# Mutating a nanobody against a Paenibacillus DUF3168 protein

Target, a DUF3168 domain-containing protein from Paenibacillus: MTITLLIMAIQKYLKEQLADDMLPVPSVLLGYLPQSDAGNPGYPVIKIRPAEGEGDSGQGQIQIKLQFGAQSEDDTGLIDMLNLMERVRILLLRKRVLEQKFVMDASWKMKLNEEHPAADWGGELTTTWVLPQIRPEVQI

Starting nanobody: QLQLVESGGGLVQAGGSLRLSCTASGSILGMGWFRQGPGKEREFVAYILVGSGFTYYADSVKGRFTISRDNAKNTLYLQMNSLKSEDTAVYYCAAIGLPSWRRRVWGKGTRVTVSS

The predicted pose of the binder on its target:
């Protein structure tokens, strides 16, 4: 539930921030939903999914991976994807706190997929978020 | 409003080096180099994202070319080492400015000729 609320909050924020650009707005999808190949919504696309998490003392962190896709026969799609990744990284780092409770750590990791079909470009932004603290019912 | 000024092209012998420069006149999200050889279509060379510093290179130039940026001068550099005859091209600087992060601006180009 908490993790689902986090990825939905990221989706909402990015949809709002990217909506007023002059170009087609990227699709911002939750990565746990099935996607039909027959009805591919086209590019550019951002898929948001949780990855590894850990914690101690009732405080947890989770990695959220944002997977970027673009399609182009030339390098235009690659450049557009790289610029979108940078824009999204800046948006998240400036905001830092979503829903007054999910706090993004300042660390991030960006990489490109080195293996891909021609014209299909892929990249990934990994972010880390601090989850709300869970306190025991009985204090010591 | 975003303008790009390139310099540093010239004639060089194979195995030699050149350094290209590109100065931008506005806020930049990313900058890079493309090239067009004689009778060929324009192709990507290298790109750098200004905020993150992330770099990406075409396979044909990896290990030989280095892209870098001086943020204080808003200037992009391309260090080209171990030049080959197939590197002969007009090199174009390209940039993406804010707030229109999807619109590219191109420079006029600078010619690099690599002789045997």
């Amino acid at each position: 539930m908490t993790i689902t609320l986090l990825i939905m909050a990221i989706q909402k924020y990015l949809k709002e921030q990217l909506a007023d650009d002059m170009l087609p707005v990227p699709s911002v999808l939750l990565g746990y939903l099935p996607q039909s190949d027959a009805g591919n919504p086209g590019y550019p696309v951002i898929k948001i999914r949780p990855a590894e998490g850990e914690g101690d003392s009732g405080q947890g962190q989770i990695q959220i991976k944002l997977q970027f896709g673009a399609q182009s026969e030339d390098d235009t799609g690659l450049i557009d994807m790289l610029n979108l990744m940078e824009r999204v990284r800046i948006l998240l780092l400036r905001k830092r706190v979503l829903e007054q409770k999910f706090v993004m750590d300042a660390s991030w990791k960006m990489k490109l997929n080195e293996e891909h079909p021609a014209a299909d470009w892929g990249g990934e932004l990994t972010t880390t978020w601090v989850l709300p603290q869970i306190r025991p019912e009985v204090q010591i | 409003q975003l303008q790009l000024v390139e310099s540093g092209g010239g004639l060089v012998q194979a195995g030699g080096s050149l350094r290209l420069s590109c100065t931008a006149s506005g806020s930049i999200l990313g900058m890079g180099w493309f090239r067009q050889g004689p009778g060929k279509e324009r192709e990507f060379v290298a790109y750098i994202l200004v905020g993150s510093g992330f770099t990406y290179y075409a396979d044909s130039v990896k290990g030989r070319f280095t892209i870098s940026r001086d943020n204080a001068k808003n200037t992009l550099y391309l260090q080209m080492n171990s030049l080959k005859s197939e590197d002969t091209a007009v090199y174009y600087c390209a940039a993406i400015g804010l707030p229109s992060w999807r619109r590219r601006v191109w420079g006029k180009g600078t010619r690099v000729t690599v002789s045997s």

The site centres on a target helix where hydrophobic Leu78, Ile79, Leu82 and Leu84 lie among polar Asp80, Asn83, Glu86 and Arg87. Beside it, the target offers a strand bearing Met110 and Leu112 and a loop around Pro24. Numbering runs sequentially along each chain, without an antibody scheme.

All structures and binding effects here are computed estimates, not measurements. Each design mutates the template, meaning the best nanobody so far.

## Design 1: F54V+R102V

Problem: Binder Phe54 rests on target Leu82, Met110 and Leu112, while binder Arg102 touches target Leu23 and hydrogen-bonds to the Pro24 backbone. How does F54V+R102V affect binding strength?

Solution: Predicted binding strength decreases sharply, and the nanobody cannot be placed reliably. Valine is probably too short for either role, though the two effects cannot be separated.

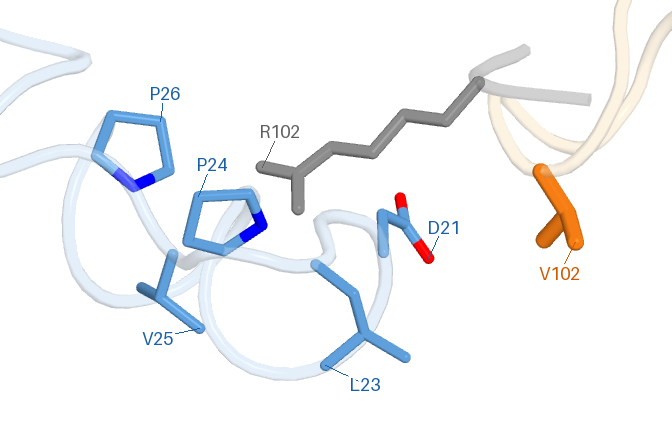
R102V near target Leu23, Pro24 and Pro26, with the old side chain gray, the new one orange and target residues blue. Throughout, dashed lines are the polar contacts of just the one model drawn; the description keeps to bonds found in a majority of the models.

## Design 2: F54Y

Problem: Suppose the budget covers only variants that improve binding. Does F54Y, which adds a hydroxyl to the ring against target Leu82, Met110 and Leu112, qualify?

Solution: It doesn't; predicted binding goes down. No dependable pose emerges, but this hydrophobic patch may offer a hydroxyl little in return for shedding its water.

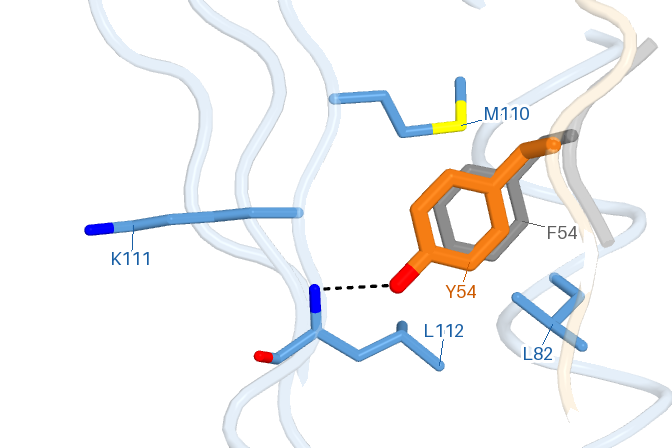
F54Y beside target Leu82, Met110 and Leu112.

## Design 3: S52T+Y56F

Problem: Binder Ser52 hydrogen-bonds to target Glu86 through backbone and side chain, and touches target Arg89 and Trp108. Binder Tyr56 lies on target Leu78 and Leu112. Is binding preserved, improved or reduced following S52T+Y56F?

Solution: Greatly reduced, in the prediction, with the binding mode left uncertain. Threonine's methyl may crowd a tight spot, or the tyrosine hydroxyl may matter; neither mutation is tested alone.

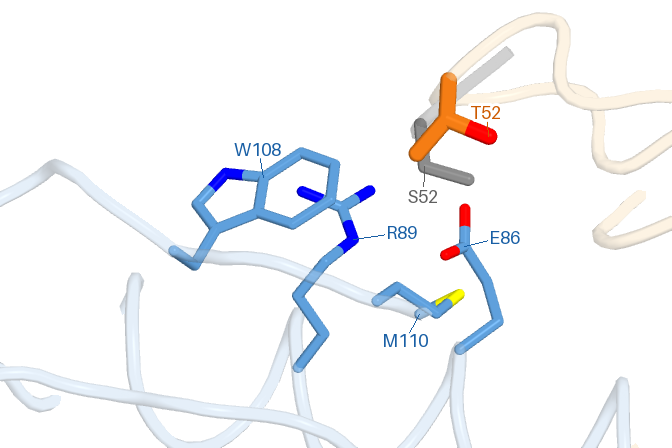
S52T among target Glu86, Arg89 and Trp108.

## Design 4: I96A

Problem: Binder Ile96, at the start of the third binding loop, presses against target Asn83. What verdict does I96A earn?

Solution: Favourable; predicted binding goes up, and I96A joins the template. Ala96 only grazes target Asn83, while binder Tyr47 gains contact with target Leu82 and binder Arg104 with target Thr76. Removing bulk plausibly lets the neighbours settle closer to the helix.

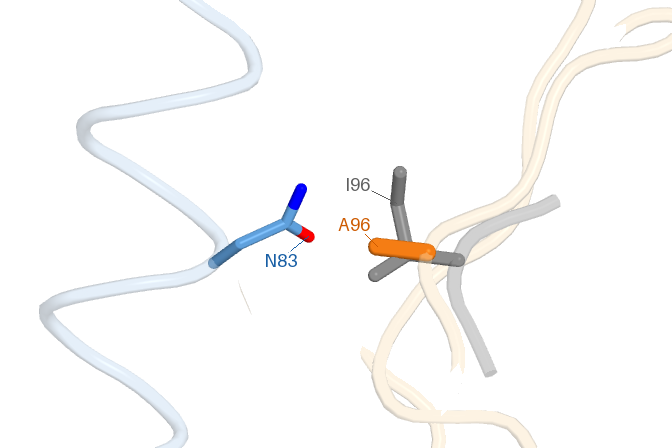
I96A next to target Asn83.

## Design 5: L29K+L49K

Problem: Binder Leu29 contacts target Asn83, Glu86 and Arg87, and binder Leu49 contacts target Leu82, Glu86 and Met110. What is the impact of L29K+L49K?

Solution: Computed binding strength falls steeply, and no convincing complex forms. Although target Glu86 offers an opposite charge, partly burying the lysines probably costs more than pairing could repay.

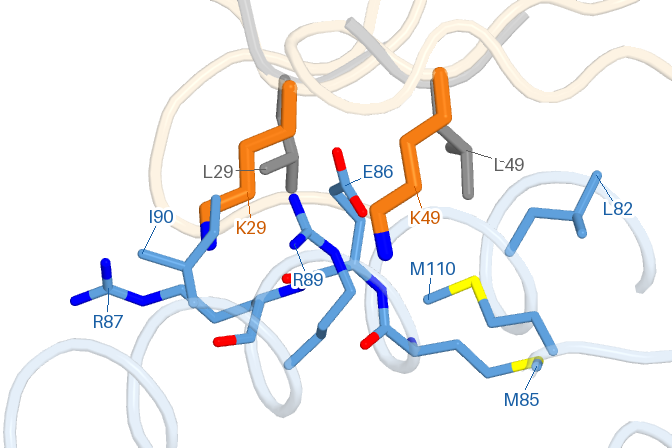
L29K+L49K laid onto the template's pose, near target Leu82, Glu86, Arg87 and Met110.

## Design 6: F54I+W101Y

Problem: Binder Phe54 covers target Leu82, Met110 and Leu112, and binder Trp101 meets target Pro26, Leu84 and Arg87. Does F54I+W101Y qualify as an improvement worth funding?

Solution: No; modelled binding drops a long way. Ile54 keeps only target Met110. Tyr101 touches target Asn83 and Leu84, with a backbone hydrogen bond to the former. Binder Phe44 loses target Leu78, and binder Arg102 loses its bond to target Pro24. Poorer coverage of the hydrophobic patch may contribute, but this pair isolates neither mutation.

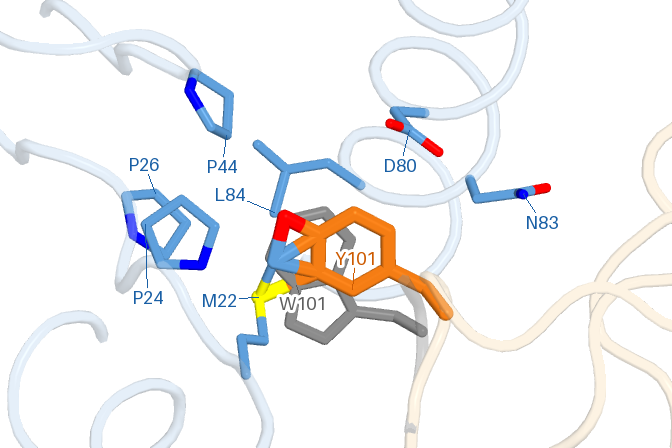
W101Y near target Pro26, Asn83 and Leu84.

## Design 7: G30T+R102E

Problem: Binder Gly30 just brushes target Asn83, while binder Arg102 holds the target loop at Leu23 and Pro24. Does G30T+R102E preserve, improve or reduce binding?

Solution: It is predicted to reduce binding severely, leaving no trustworthy pose. Glutamate cannot donate arginine's hydrogen bond and may be repelled by nearby target acids. Threonine could also strain the binder's first loop.

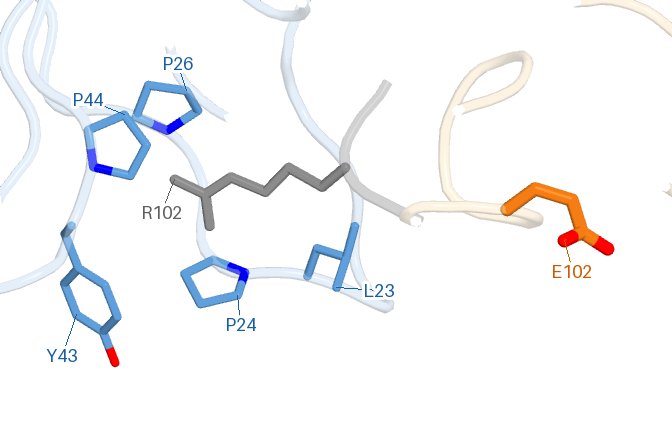
R102E superimposed on the template's pose, near target Leu23, Pro24 and Pro26.

## Design 8: Y47N

Problem: Binder Tyr47 lies across target Ile79, Leu82 and Asn83, hydrogen-bonding to the last. What is the verdict on Y47N?

Solution: Very unfavourable; expected binding goes far down. Asn47 retains only target Ile79, and a new hydrogen bond from binder Arg104 to the target Thr76 backbone does not compensate. Asparagine seems too short to supply both tyrosine's broad packing and its polar tip.

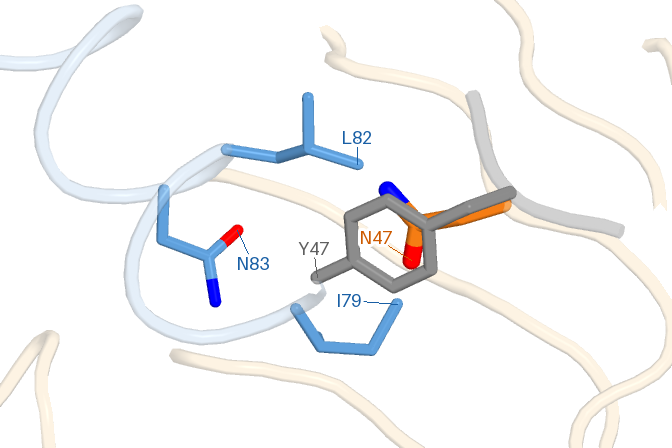
Y47N against target Ile79, Leu82 and Asn83.

## Design 9: Y47N+W101L

Problem: Binder Tyr47 spans target Ile79, Leu82 and Asn83, and binder Trp101 touches target Pro26, Leu84 and Arg87. What does Y47N+W101L do to binding strength?

Solution: Predicted strength decreases greatly. Asn47 reaches target Ile79 and Leu82 but not Asn83. Leu101 contacts target Met22, Asn83, Leu84 and Arg87, and both it and binder Ser100 hydrogen-bond to the target Asp21 backbone. Binder Arg102 loses its bond to target Pro24. Given design 8, losing the tyrosine could be explanation enough.

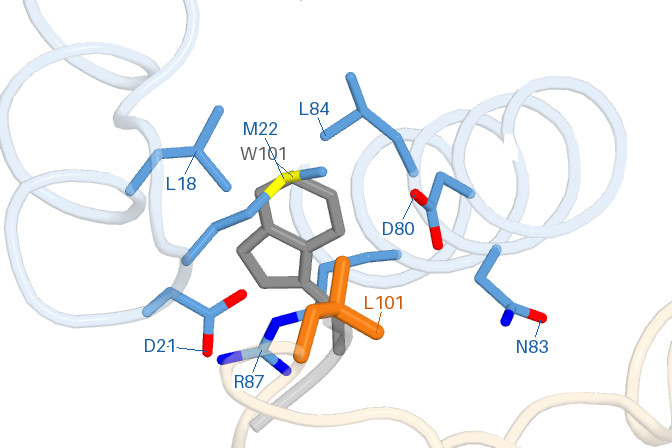
W101L near target Asp21, Met22, Leu84 and Arg87.

## Design 10: L49K

Problem: Binder Leu49 sits among target Leu82, Glu86 and Met110. If only improvements make the budget, does L49K alone get in?

Solution: It doesn't; computed binding plunges, and the nanobody's placement is unreliable. A charge probably fits poorly against target Leu82 and Met110. This mutation alone could account for design 5, although that does not clear L29K.

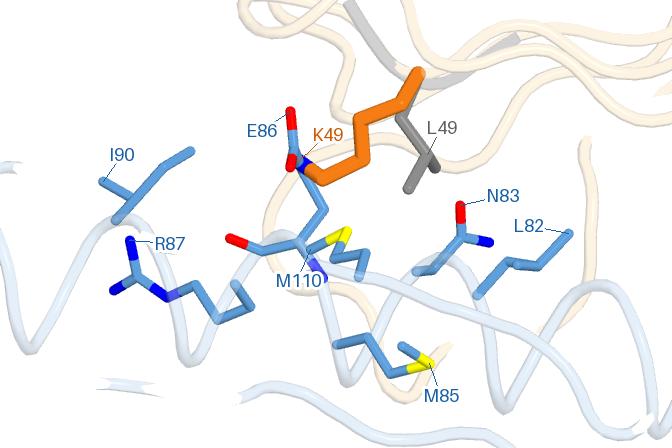
L49K overlaid on the template's pose, near target Leu82, Glu86 and Met110.

## Design 11: L29Y+W101Y

Problem: Binder Leu29 touches target Asn83, Glu86 and Arg87, while binder Trp101 touches target Pro26, Leu84 and Arg87. Is binding preserved, improved or reduced after L29Y+W101Y?

Solution: Predicted binding is much reduced. Tyr29 hydrogen-bonds to target Arg87 but leaves Glu86, and Tyr101 rests on target Asn83 and Leu84. Binder Arg102's bond to target Pro24 disappears. The pair may shift the loops enough to outweigh the new hydrogen bond.

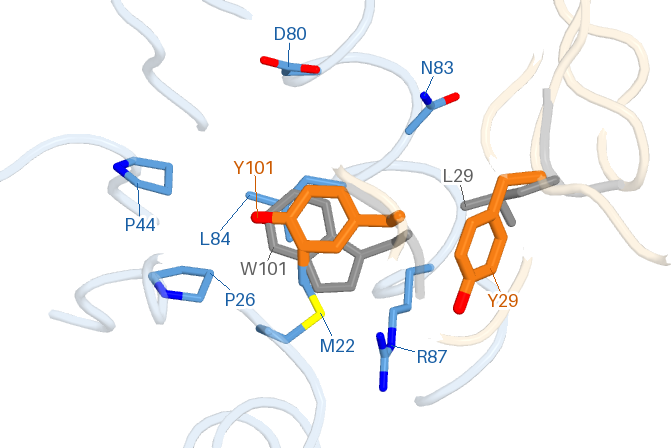
L29Y+W101Y around target Asn83, Leu84 and Arg87.

## Design 12: L49V+Y56A

Problem: Binder Leu49 meets target Leu82, Glu86 and Met110, and binder Tyr56 covers target Leu78 and Leu112. How should L49V+Y56A be judged?

Solution: Unfavourable; modelled binding goes down. Val49 no longer reaches target Met110, and Ala56 merely skims target Leu78 and Leu82. Both smaller side chains probably leave hydrophobic surface less well covered.

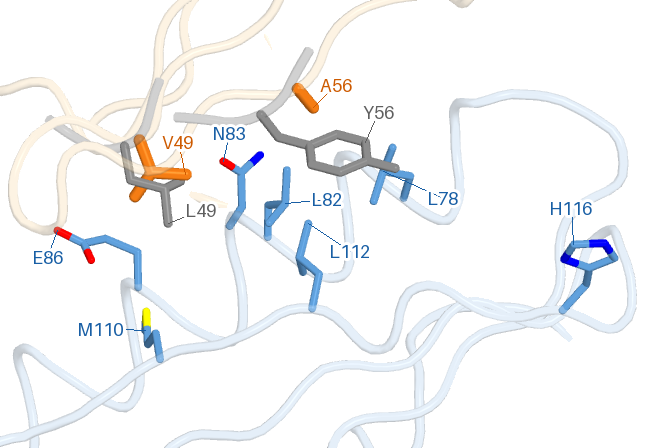
L49V+Y56A facing target Leu78, Leu82, Met110 and Leu112.

## Design 13: L29K+R103T

Problem: Binder Leu29 leans on target Asn83, Glu86 and Arg87, whereas binder Arg103 has no consistent target partner. How does L29K+R103T change binding strength?

Solution: Expected strength decreases substantially. Neither new residue engages the target steadily. Binder Arg102 gains a salt bridge with target Asp80 but loses its bond to target Pro24, and binder Tyr47 and Trp101 lose packing against target Asn83 and Arg87, respectively. Losing the leucine is a plausible cause, though R103T could reshape the third loop.

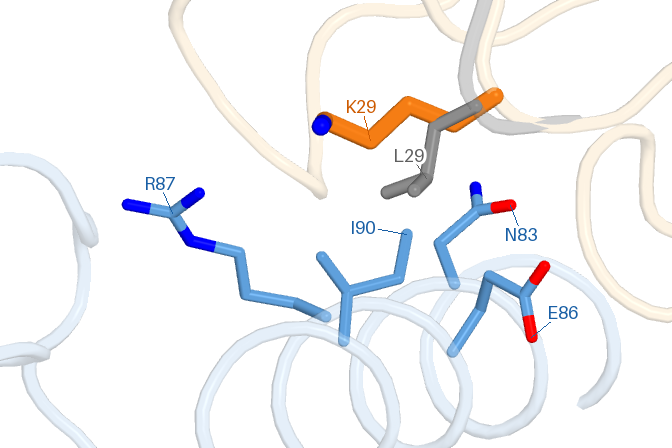
L29K beside target Asn83, Glu86 and Arg87.

## Design 14: G51E+L98F

Problem: Binder Gly51 makes a backbone hydrogen bond to target Glu86, and binder Leu98 scarcely reaches target Arg87. Does G51E+L98F qualify for a budget reserved for improvements?

Solution: It qualifies; predicted binding goes up, and both mutations join I96A in the template. Glu51 keeps the backbone bond, forms a salt bridge with target Arg89 and touches target Ile90. Phe98 settles against target Arg87. Further off, binder Arg42 pairs with target Asp75, and binder Arg104 and Trp106 gain interactions with target Thr76. The pair appears to extend the interface without disturbing its centre, but neither mutation can be credited alone.

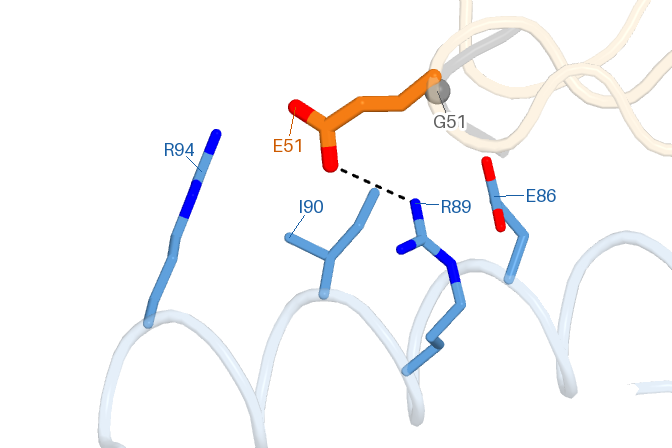
G51E near target Glu86, Arg89 and Ile90.

## Design 15: W101Y

Problem: In this template, binder Trp101 contacts target Asn83, Leu84 and Arg87. What verdict does W101Y receive on its own?

Solution: Neutral; predicted binding is about flat, and the template keeps tryptophan. Tyr101 holds target Asn83 and Leu84 without Arg87, so a smaller ring apparently suffices. This points toward F54I and L29Y as the liabilities in designs 6 and 11, although those use an earlier template.

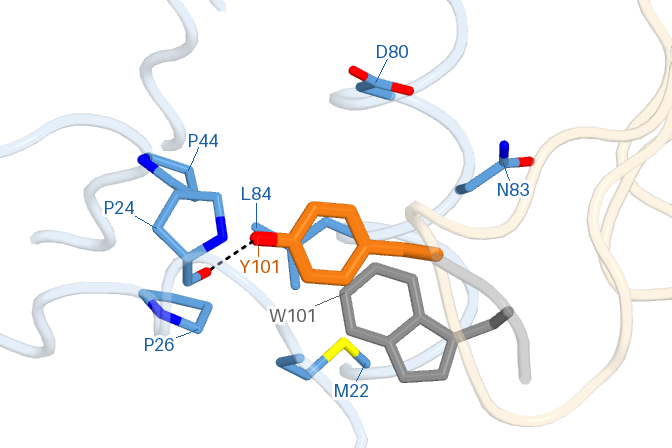
W101Y alongside target Pro24, Asn83 and Leu84.

## What does this target want from a binder?

The best nanobody is design 14, carrying I96A+G51E+L98F. It is predicted to bind far better than the starting sequence, with a confidently modelled interface.

Its sequence: QLQLVESGGGLVQAGGSLRLSCTASGSILGMGWFRQGPGKEREFVAYILVESGFTYYADSVKGRFTISRDNAKNTLYLQMNSLKSEDTAVYYCAAAGFPSWRRRVWGKGTRVTVSS

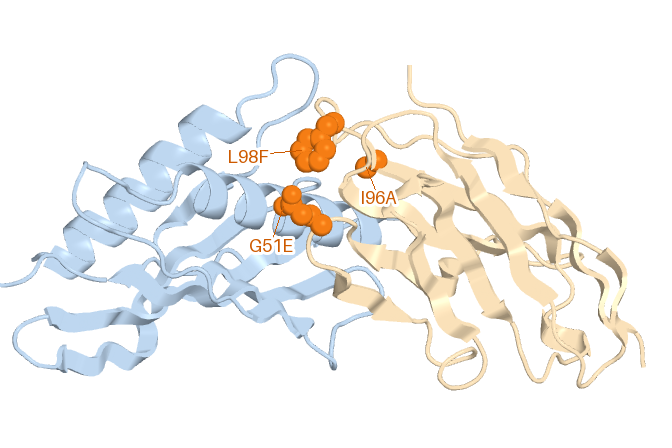
The final complex, with the target pale blue, the binder pale orange and the side chains changed by I96A+G51E+L98F as orange spheres.

The predictions favour a hydrophobic core over the target's helix and strand. Binder Tyr47 supplies a ring for target Ile79 and Leu82 and a hydrogen bond for target Asn83. Binder Leu49, Phe54 and Tyr56 together cover target Leu78, Leu82, Met110 and Leu112, and binder Leu29 lies further along the helix.

Around that core, they favour polar partners: binder Ser52 for target Glu86, binder Arg102 for the target Pro24 backbone, and binder Arg104 for target Asp80. A small side chain suits binder position 96, glutamate at 51 and phenylalanine at 98 help as a pair, and position 101 accepts tryptophan or tyrosine in the best design.

They disfavour lysine at binder position 49, asparagine at 47 and even an added hydroxyl at 54. Replacing binder Leu29, Ser52, Tyr56 or Arg102 also looks risky, though that evidence comes only from paired mutations.